# Mutating a nanobody against a Burkholderiales aldehyde-activating protein

The nanobody covers a mixed surface on an aldehyde-activating protein from Burkholderiales. The patch brings together a stretch near the N-terminus that carries a phenylalanine, a proline-leucine pair in a loop, and a strand running into a serine-glycine-proline turn near the C-terminus. It offers mostly nonpolar and small polar side chains, along with some accessible backbone.

Target sequence: MTANACECFKPNGTTQWTDRTDIGATADHWDMTHMRCAKCGTHWVRAFTEHEAFSRSGRFYRAPVTDAELSEITADAALARIEAAPLRIAGGSRFDGVEHVSSGPAQLMTAS

Starting nanobody: EVQLVESGGGLVQAGGSLRLSCVASGITISNRNLAWYRQPPGNERDWVATIYSGLTFYADSVKGRFTVSRDNAKNTLYLQMNSLEPEDTATYYCWDINTTIWGQGTLVTVSS

The predicted pose of the binder on its target:
């Protein structure tokens, strides 16, 4: 058996999401949402941004979180959680629709 | 009940090696995303390494010196630490990303 059999933990998966909830926006213009995998129930937070003046500028980053972490989570805290995550999936038109996995501390930038 | 038990810590001179073990019960380690963290004395926990679906990721400070592996038959995650430096002194924890369960930790002290 391979680790992480559920498709929500795989890049380029066809995950169906439930419980989509807006968390809010950060000062650096990340749109933060919470969503839950319909198959395995794992909670995820997602950061999204795009530059409306440029095509292929949209990007997201998502990371798994616990129920406890979601209680009263703010947009800044959700972004910080993604930036510190031991597992993070990135995608969007900025990456030509190809999703990538990364791990560990990162600084996510809206200007690039 | 999920439990993670770390062992293998101890006192070692700079330049030495140790192998840490994290024995799991209540989960099957082969199908999980797992991470090693460390907490230096008086500091916050820092990410060290992640194992994800056959891929491994390392903090820059340990790349080339530390190696994560698992033994599915023993339901055990390993951290091989080579070329140890005093800055590696910390309590080391394994962590199951899916359930957010922490082990009790094992202390590594690297003397100069």

All structures and binding effects here come from computer modelling rather than measurement. Numbering is sequential along each chain, with no antibody scheme applied. Each trial mutates the working design, meaning the best one so far, and is compared with it.

## Trial 1: Asn33Tyr/Tyr52Phe

Asn33Tyr in CDR1 together with Tyr52Phe in CDR2 is predicted to impair binding severely. In the starting nanobody, Asn33 rests against the target's Asn4. Tyr52 hydrogen-bonds to the backbone of the target's Phe9 and lies against Phe9, Leu87 and Val101. The variant has no reliable modelled pose, so its contacts are unknown. Added bulk at 33 or the missing hydroxyl at 52 could be responsible, and this pair cannot separate them.

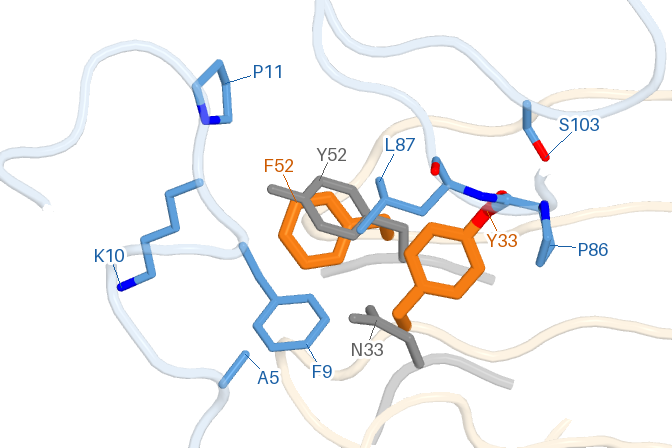
Asn33Tyr/Tyr52Phe near target residues including Phe9, Pro86 and Leu87, with old side chains in gray, new ones in orange and target residues in blue. These views use one predicted model apiece and draw its polar contacts as dashes; the text follows the consensus of the predictions, so the two can differ.

## Trial 2: Tyr52Phe

On its own, Tyr52Phe is computed to be highly unfavorable. Phenylalanine keeps the ring that meets the target's Phe9, Leu87 and Val101, but it lacks the hydroxyl needed for a side-chain hydrogen bond to the Phe9 backbone. With that small difference, the nanobody can no longer be placed with confidence. The likely reading is that this bond fixes the ring in an otherwise nonpolar patch.

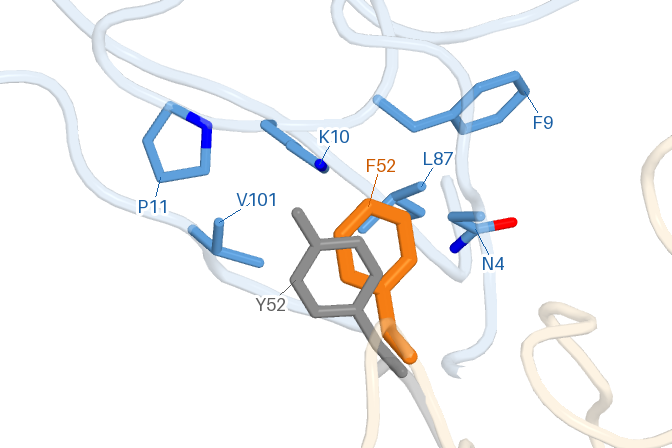
Tyr52Phe overlaid on the working design's pose, near the target's Phe9, Leu87 and Val101.

## Trial 3: Tyr52Leu

Tyr52Leu is also predicted to impair binding sharply, and no dependable pose emerges. Leucine is hydrophobic enough in principle for the target's Leu87 and Val101, but it is shorter than tyrosine and cannot bond to the Phe9 backbone through its side chain. Both replacements lack the hydroxyl, which suggests that nonpolar contact alone is insufficient here.

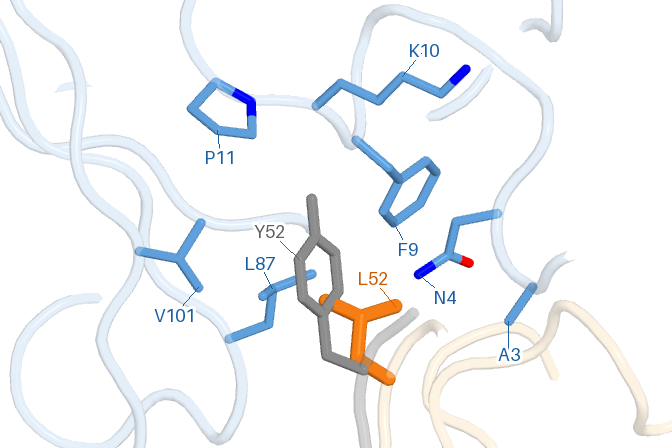
Tyr52Leu overlaid on the working design's pose, with the target's Phe9, Leu87 and Val101 nearby.

## Trial 4: Ile97Leu

In CDR3, Ile97Leu is computed to be strongly unfavorable. The nanobody's Ile97 sits against the target's Pro86, while the leucine variant finds no convincing placement. These side chains are isomers with similar hydrophobicity, so shape is the probable issue. Isoleucine branches next to the backbone and leucine one carbon farther out, which can alter both the fit against a rigid proline and the loop's conformation.

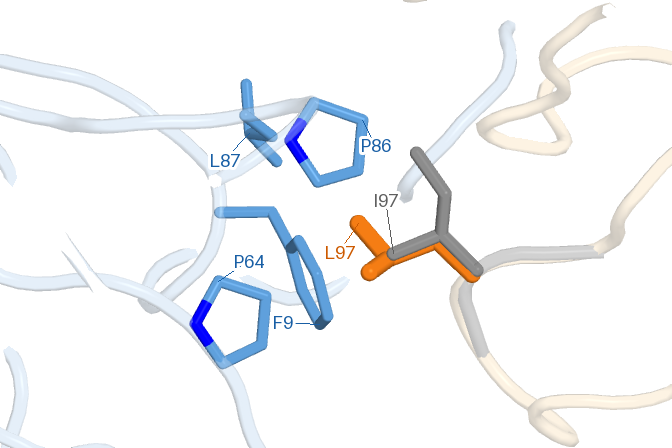
Ile97Leu overlaid on the working design's pose, beside the target's Pro86 and Leu87.

## Trial 5: Asn31Thr/Tyr52Phe

Pairing Asn31Thr in CDR1 with Tyr52Phe is predicted to impair binding heavily. The nanobody's Asn31 only grazes the target's Thr2, Ala3 and Asn4, and the double mutant's pose is too uncertain to show what threonine does. Tyr52Phe already carries a large computed penalty alone, so all we learn is that Asn31Thr does not rescue it.

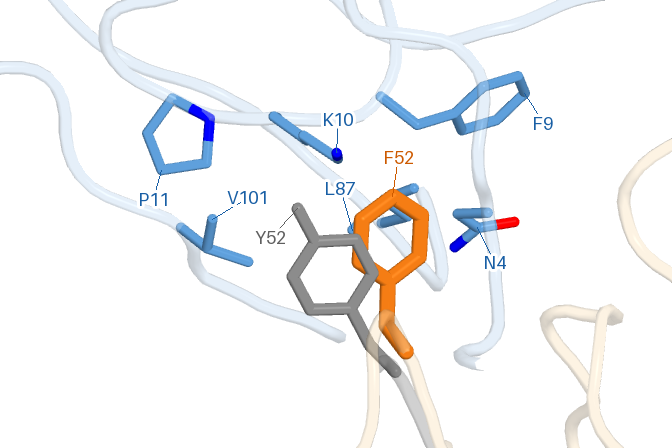
Tyr52Phe overlaid on the working design's pose, near the target's Asn4, Phe9, Leu87 and Val101.

## Trial 6: Ile97Lys

A large unfavorable effect is computed for Ile97Lys. The mutation trades a compact hydrocarbon against the target's Pro86 for a long, flexible, charged chain, and the complex has no trustworthy pose. Burying a charge there would be costly. Since neutral leucine also fares badly, though, the loss of isoleucine's shape is the simpler shared explanation.

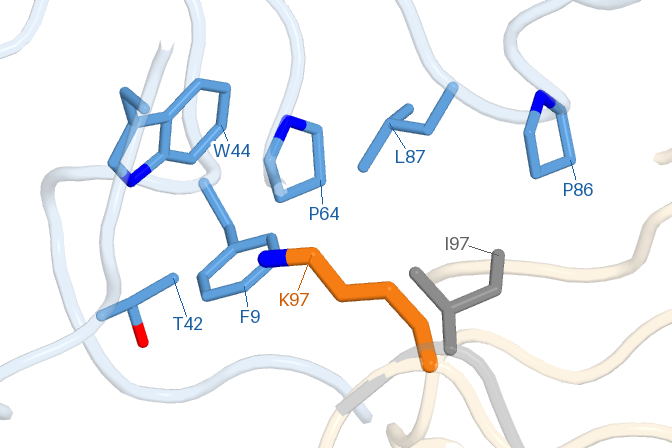
Ile97Lys overlaid on the working design's pose, among the target's Phe9, Pro64, Pro86 and Leu87.

## Trial 7: Asn98Asp

Asn98Asp is predicted to impair binding greatly. Asn98, in CDR3, lies against the target's Phe9, and the aspartate version cannot be positioned reliably. Aspartate is nearly the same size, but it replaces a neutral amide with a negative charge and loses a hydrogen-bond donor. A carboxylate is plausibly a poor neighbor for the aromatic ring, which offers little compensation for displaced water.

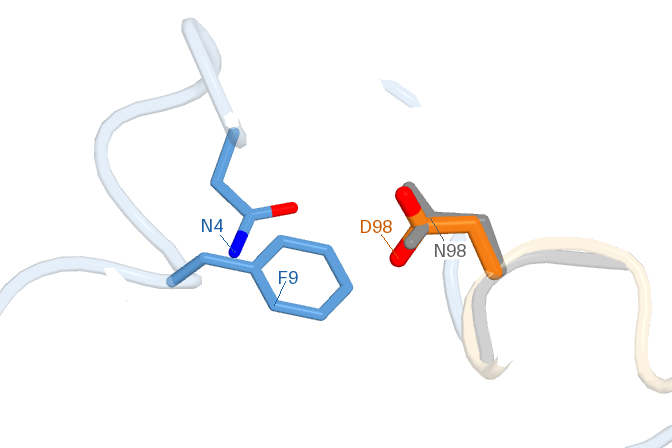
Asn98Asp overlaid on the working design's pose, next to the target's Asn4 and Phe9.

## Trial 8: Asn33Arg

Asn33Arg is computed to be very unfavorable. The original asparagine contacts the target's Asn4, whereas arginine leaves the binding mode unresolved. It is much longer and positively charged, and the nearby target residues Phe9, Pro86 and Leu87 provide no countercharge. Crowding, charge or both may explain the result.

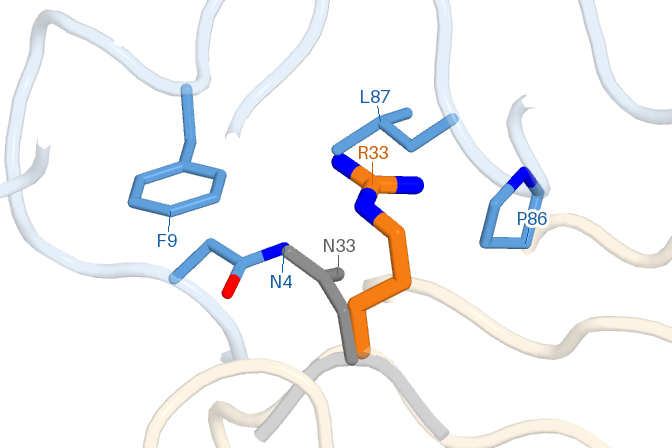
Asn33Arg overlaid on the working design's pose, near the target's Asn4, Phe9, Pro86 and Leu87.

## Trial 9: Phe57Tyr

With Phe57Tyr in CDR2, binding is predicted to be badly impaired. The nanobody's Phe57 lies along the target's Val101, Ser102 and Ser103, and no credible pose remains for tyrosine. The extra hydroxyl may lack room or a bonding partner, although the contacts do not show which. At position 52 the predictions favor a hydroxyl on the ring, and here they favor the bare ring.

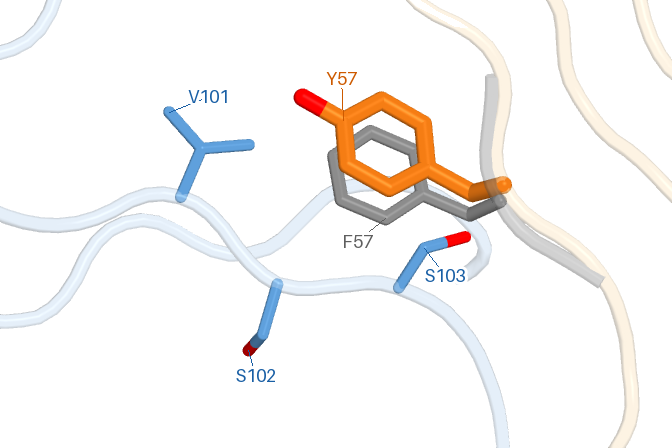
Phe57Tyr overlaid on the working design's pose, along the target's Val101, Ser102 and Ser103.

## Trial 10: Phe57Met

Phe57Met is computed to be unfavorable, though less so than tyrosine. Methionine stays nonpolar but gives up the flat, rigid face that covers the target's Val101 through Ser103, and its placement is again uncertain. Together, the two replacements suggest that this spot prefers both the shape and the nonpolar character of phenylalanine.

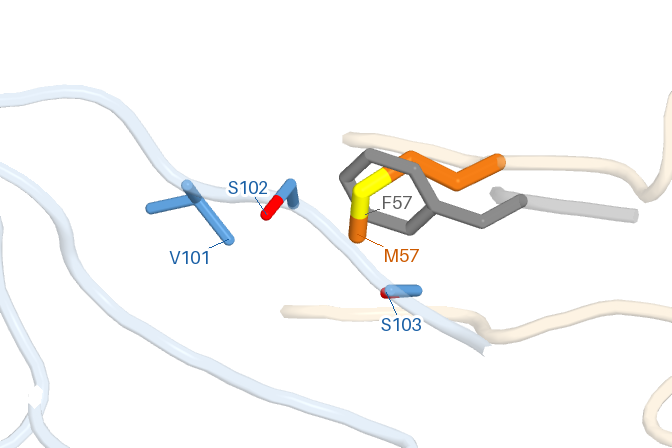
Phe57Met beside the target's Val101, Ser102 and Ser103.

## Trial 11: Arg32His/Thr100Gly

Arg32His in CDR1 combined with Thr100Gly in CDR3 is predicted to improve binding, and this variant becomes the working design. Arg32 only brushes the target's Asn4, and His32 has no persistent contact. Thr100 rests on the target's Thr66, which Gly100 hardly reaches.

Both positions therefore touch the target less, while contacts shift elsewhere. The nanobody's Asn31 now lies against the target's Ala5, and framework Tyr37 meets the target's Pro86. The nanobody's Tyr52 loses its packing against Phe9 but keeps the hydrogen bond. Smaller side chains may let the nanobody settle differently, but neither mutation is tested alone, so the credit belongs to the pair.

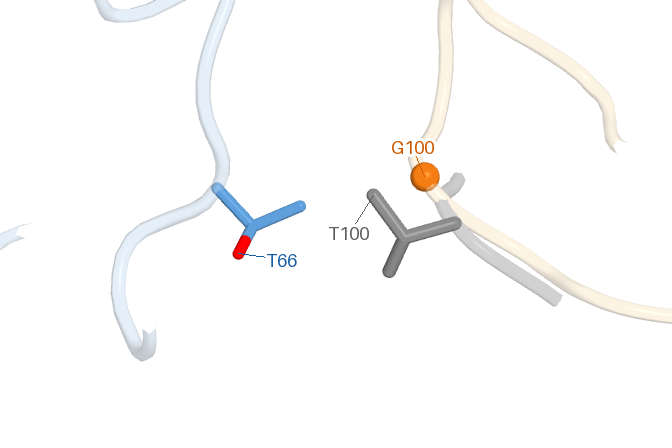
Thr100Gly next to the target's Thr66.

## Trial 12: Thr50Ile

Thr50Ile in CDR2 is computed to be deeply unfavorable. The nanobody's Thr50 hydrogen-bonds to the backbone of the target's Pro86 and to Ser103, and the isoleucine variant has no well-defined pose. Isoleucine preserves the branching but replaces the hydroxyl with a larger nonpolar group. That probably leaves the target's polar groups without a partner and may also crowd them.

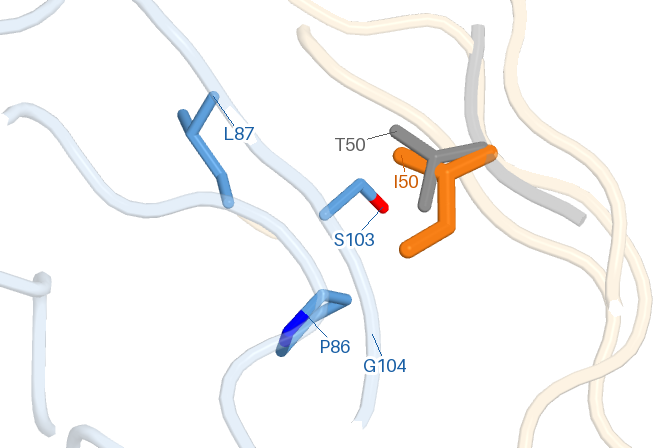
Thr50Ile overlaid on the working design's pose, near the target's Pro86, Leu87, Ser103 and Gly104.

## Trial 13: Asn33Ser

Binding is predicted to improve with Asn33Ser, which is carried into the working design. Going into this trial, the nanobody's Asn33 lies against the target's Leu87, and serine makes only glancing contact there. A shorter side chain may relieve crowding or avoid pressing a polar amide against leucine. A preference for small residues also fits the arginine result and the less informative tyrosine double mutant.

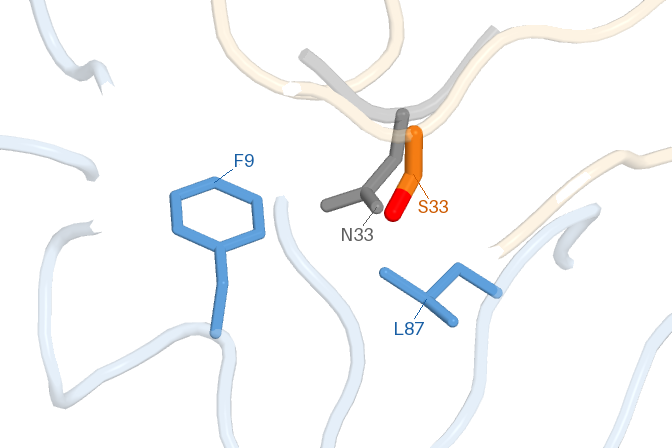
Asn33Ser near the target's Phe9 and Leu87.

## Trial 14: Phe57Tyr/Asn98Leu

The combination Phe57Tyr/Asn98Leu is predicted to impair binding drastically. The nanobody's Phe57 covers the target's Val101 through Ser103 and its Asn98 meets Phe9, but the variant yields no pose worth interpreting. Leucine might seem a natural partner for an aromatic ring. However, Phe57Tyr alone is strongly unfavorable in the starting nanobody's predictions and could account for this result, leaving Asn98Leu undecided.

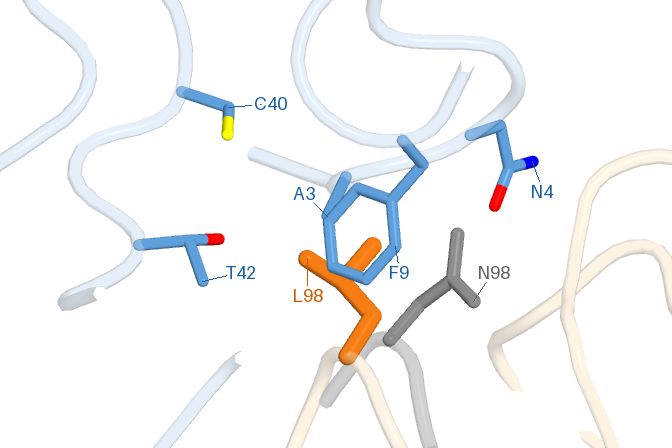
Asn98Leu overlaid on the working design's pose, near the target's Asn4, Phe9 and Thr42.

## Trial 15: Trp95Gln

Trp95Gln, at the base of CDR3, is computed to be favorable and joins the working design. Tryptophan presses against the target's Pro86, whereas glutamine only skims it. The nanobody's Thr50 also loses its hydrogen bond to the target's Ser103 while retaining the one to the Pro86 backbone.

These losses do not explain the gain. Removing the bulky indole might let neighboring side chains fit better around Pro86, but that is a guess. The result does suggest that the Ser103 bond is dispensable.

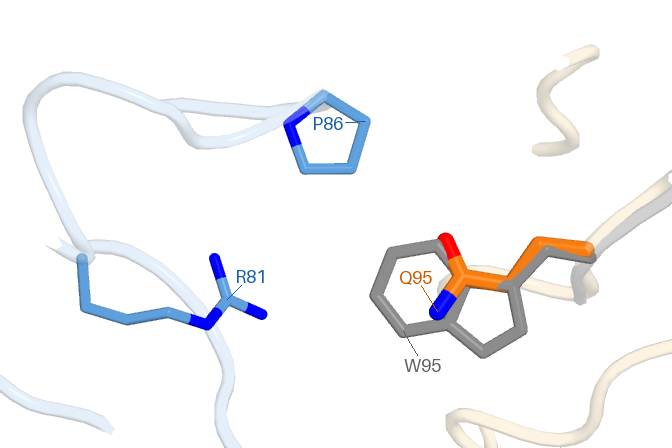
Trp95Gln with the target's Arg81 and Pro86.

## Trial 16: Gly54Asp

Gly54Asp in CDR2 is predicted to leave binding about the same, so the working design keeps glycine. Neither residue makes a lasting contact with the target. The added charge presumably stays in solvent, where it has little effect on the interface.

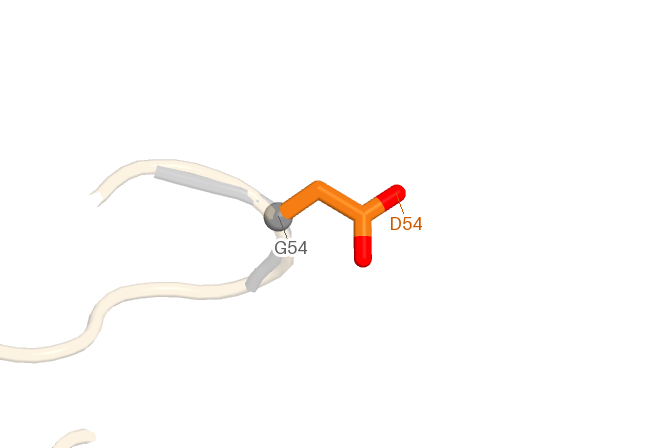
Gly54Asp, with no target residue close enough to be drawn.

## Trial 17: Ile29Leu/Ser53Asp

Ile29Leu in CDR1 plus Ser53Asp in CDR2 is computed to be roughly neutral and is not retained. Position 29 makes no steady target contact with either side chain. Ser53 makes none either, while Asp53 just reaches the target's Thr2, Ala3 and Asn4. Such light contact at the edge of the site apparently adds little.

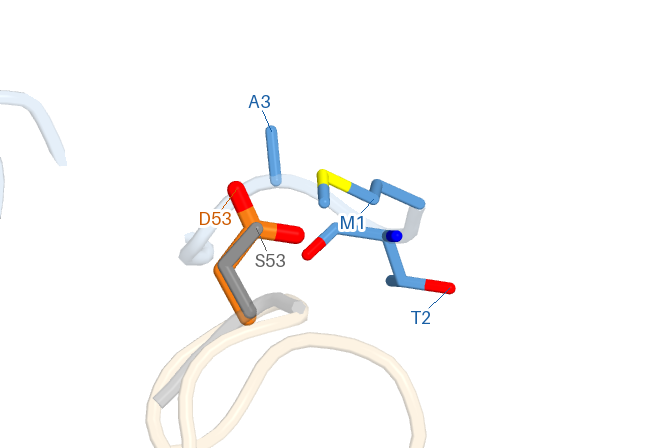
Ser53Asp near the target's Met1, Thr2 and Ala3.

## Trial 18: Ile29Leu

Ile29Leu alone brings no appreciable change in predicted binding, and the working design stays as it is. Neither side chain engages the target consistently. The same swap carries a large computed penalty at position 97, against the target's Pro86, so how conservative a mutation is depends on where it sits.

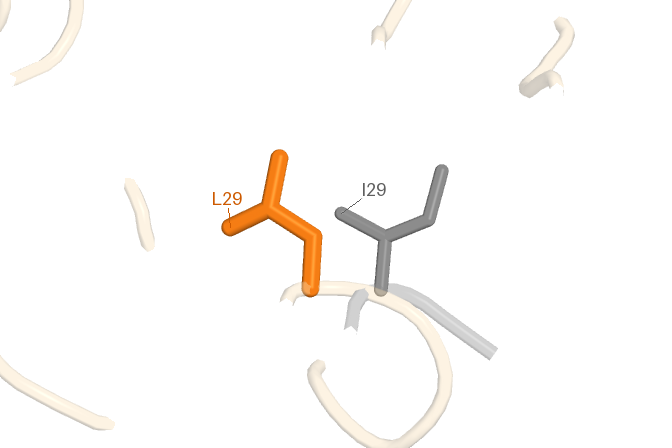
Ile29Leu, with no target residue within drawing range.

## The resulting design

The best design overall comes from trial 15 and carries Arg32His/Asn33Ser/Trp95Gln/Thr100Gly. It is predicted to bind much better than the starting nanobody, and its interface is modelled with confidence.

Final nanobody: EVQLVESGGGLVQAGGSLRLSCVASGITISNHSLAWYRQPPGNERDWVATIYSGLTFYADSVKGRFTVSRDNAKNTLYLQMNSLEPEDTATYYCQDINTGIWGQGTLVTVSS

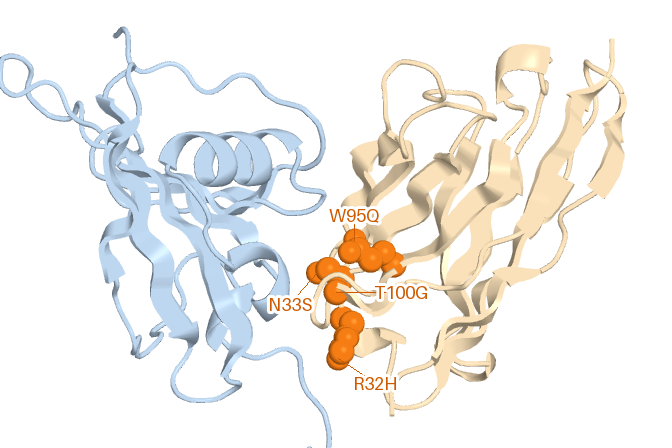
The whole final complex, with the target in pale blue, the nanobody in pale orange and side chains that differ from the start as orange spheres.

## What this target wants from a binder

The predictions favor a close fit around the target's Pro86 and Leu87, anchored by hydrogen bonds to its backbone. On the nanobody, that means tyrosine at 52, bonding to the Phe9 backbone and contacting Leu87 and Val101, and a small hydroxyl-bearing residue at 50, where threonine bonds to the Pro86 backbone. It also means isoleucine at 97 against Pro86 and Leu87, phenylalanine at 57 over Val101 and Ser103, and neutral asparagine rather than aspartate at 98 beside Phe9.

The nanobody's framework contributes too, with Tyr37 on the target's Pro86 and Trp47 across Pro86 and Ser103 through Pro105, though neither is mutated here. The nanobody's Asn31 adds a backbone-to-backbone hydrogen bond with the target's Ala5.

Around this core, the predictions favor less bulk: serine at 33, glutamine at 95, and histidine at 32 paired with glycine at 100. The substitutions tried at 29, 53 and 54 make little computed difference. The changes to avoid are removing the hydroxyl at 50 or 52, adding one at 57, reshaping 57 or 97, and introducing the charged side chains tested at 33, 97 and 98.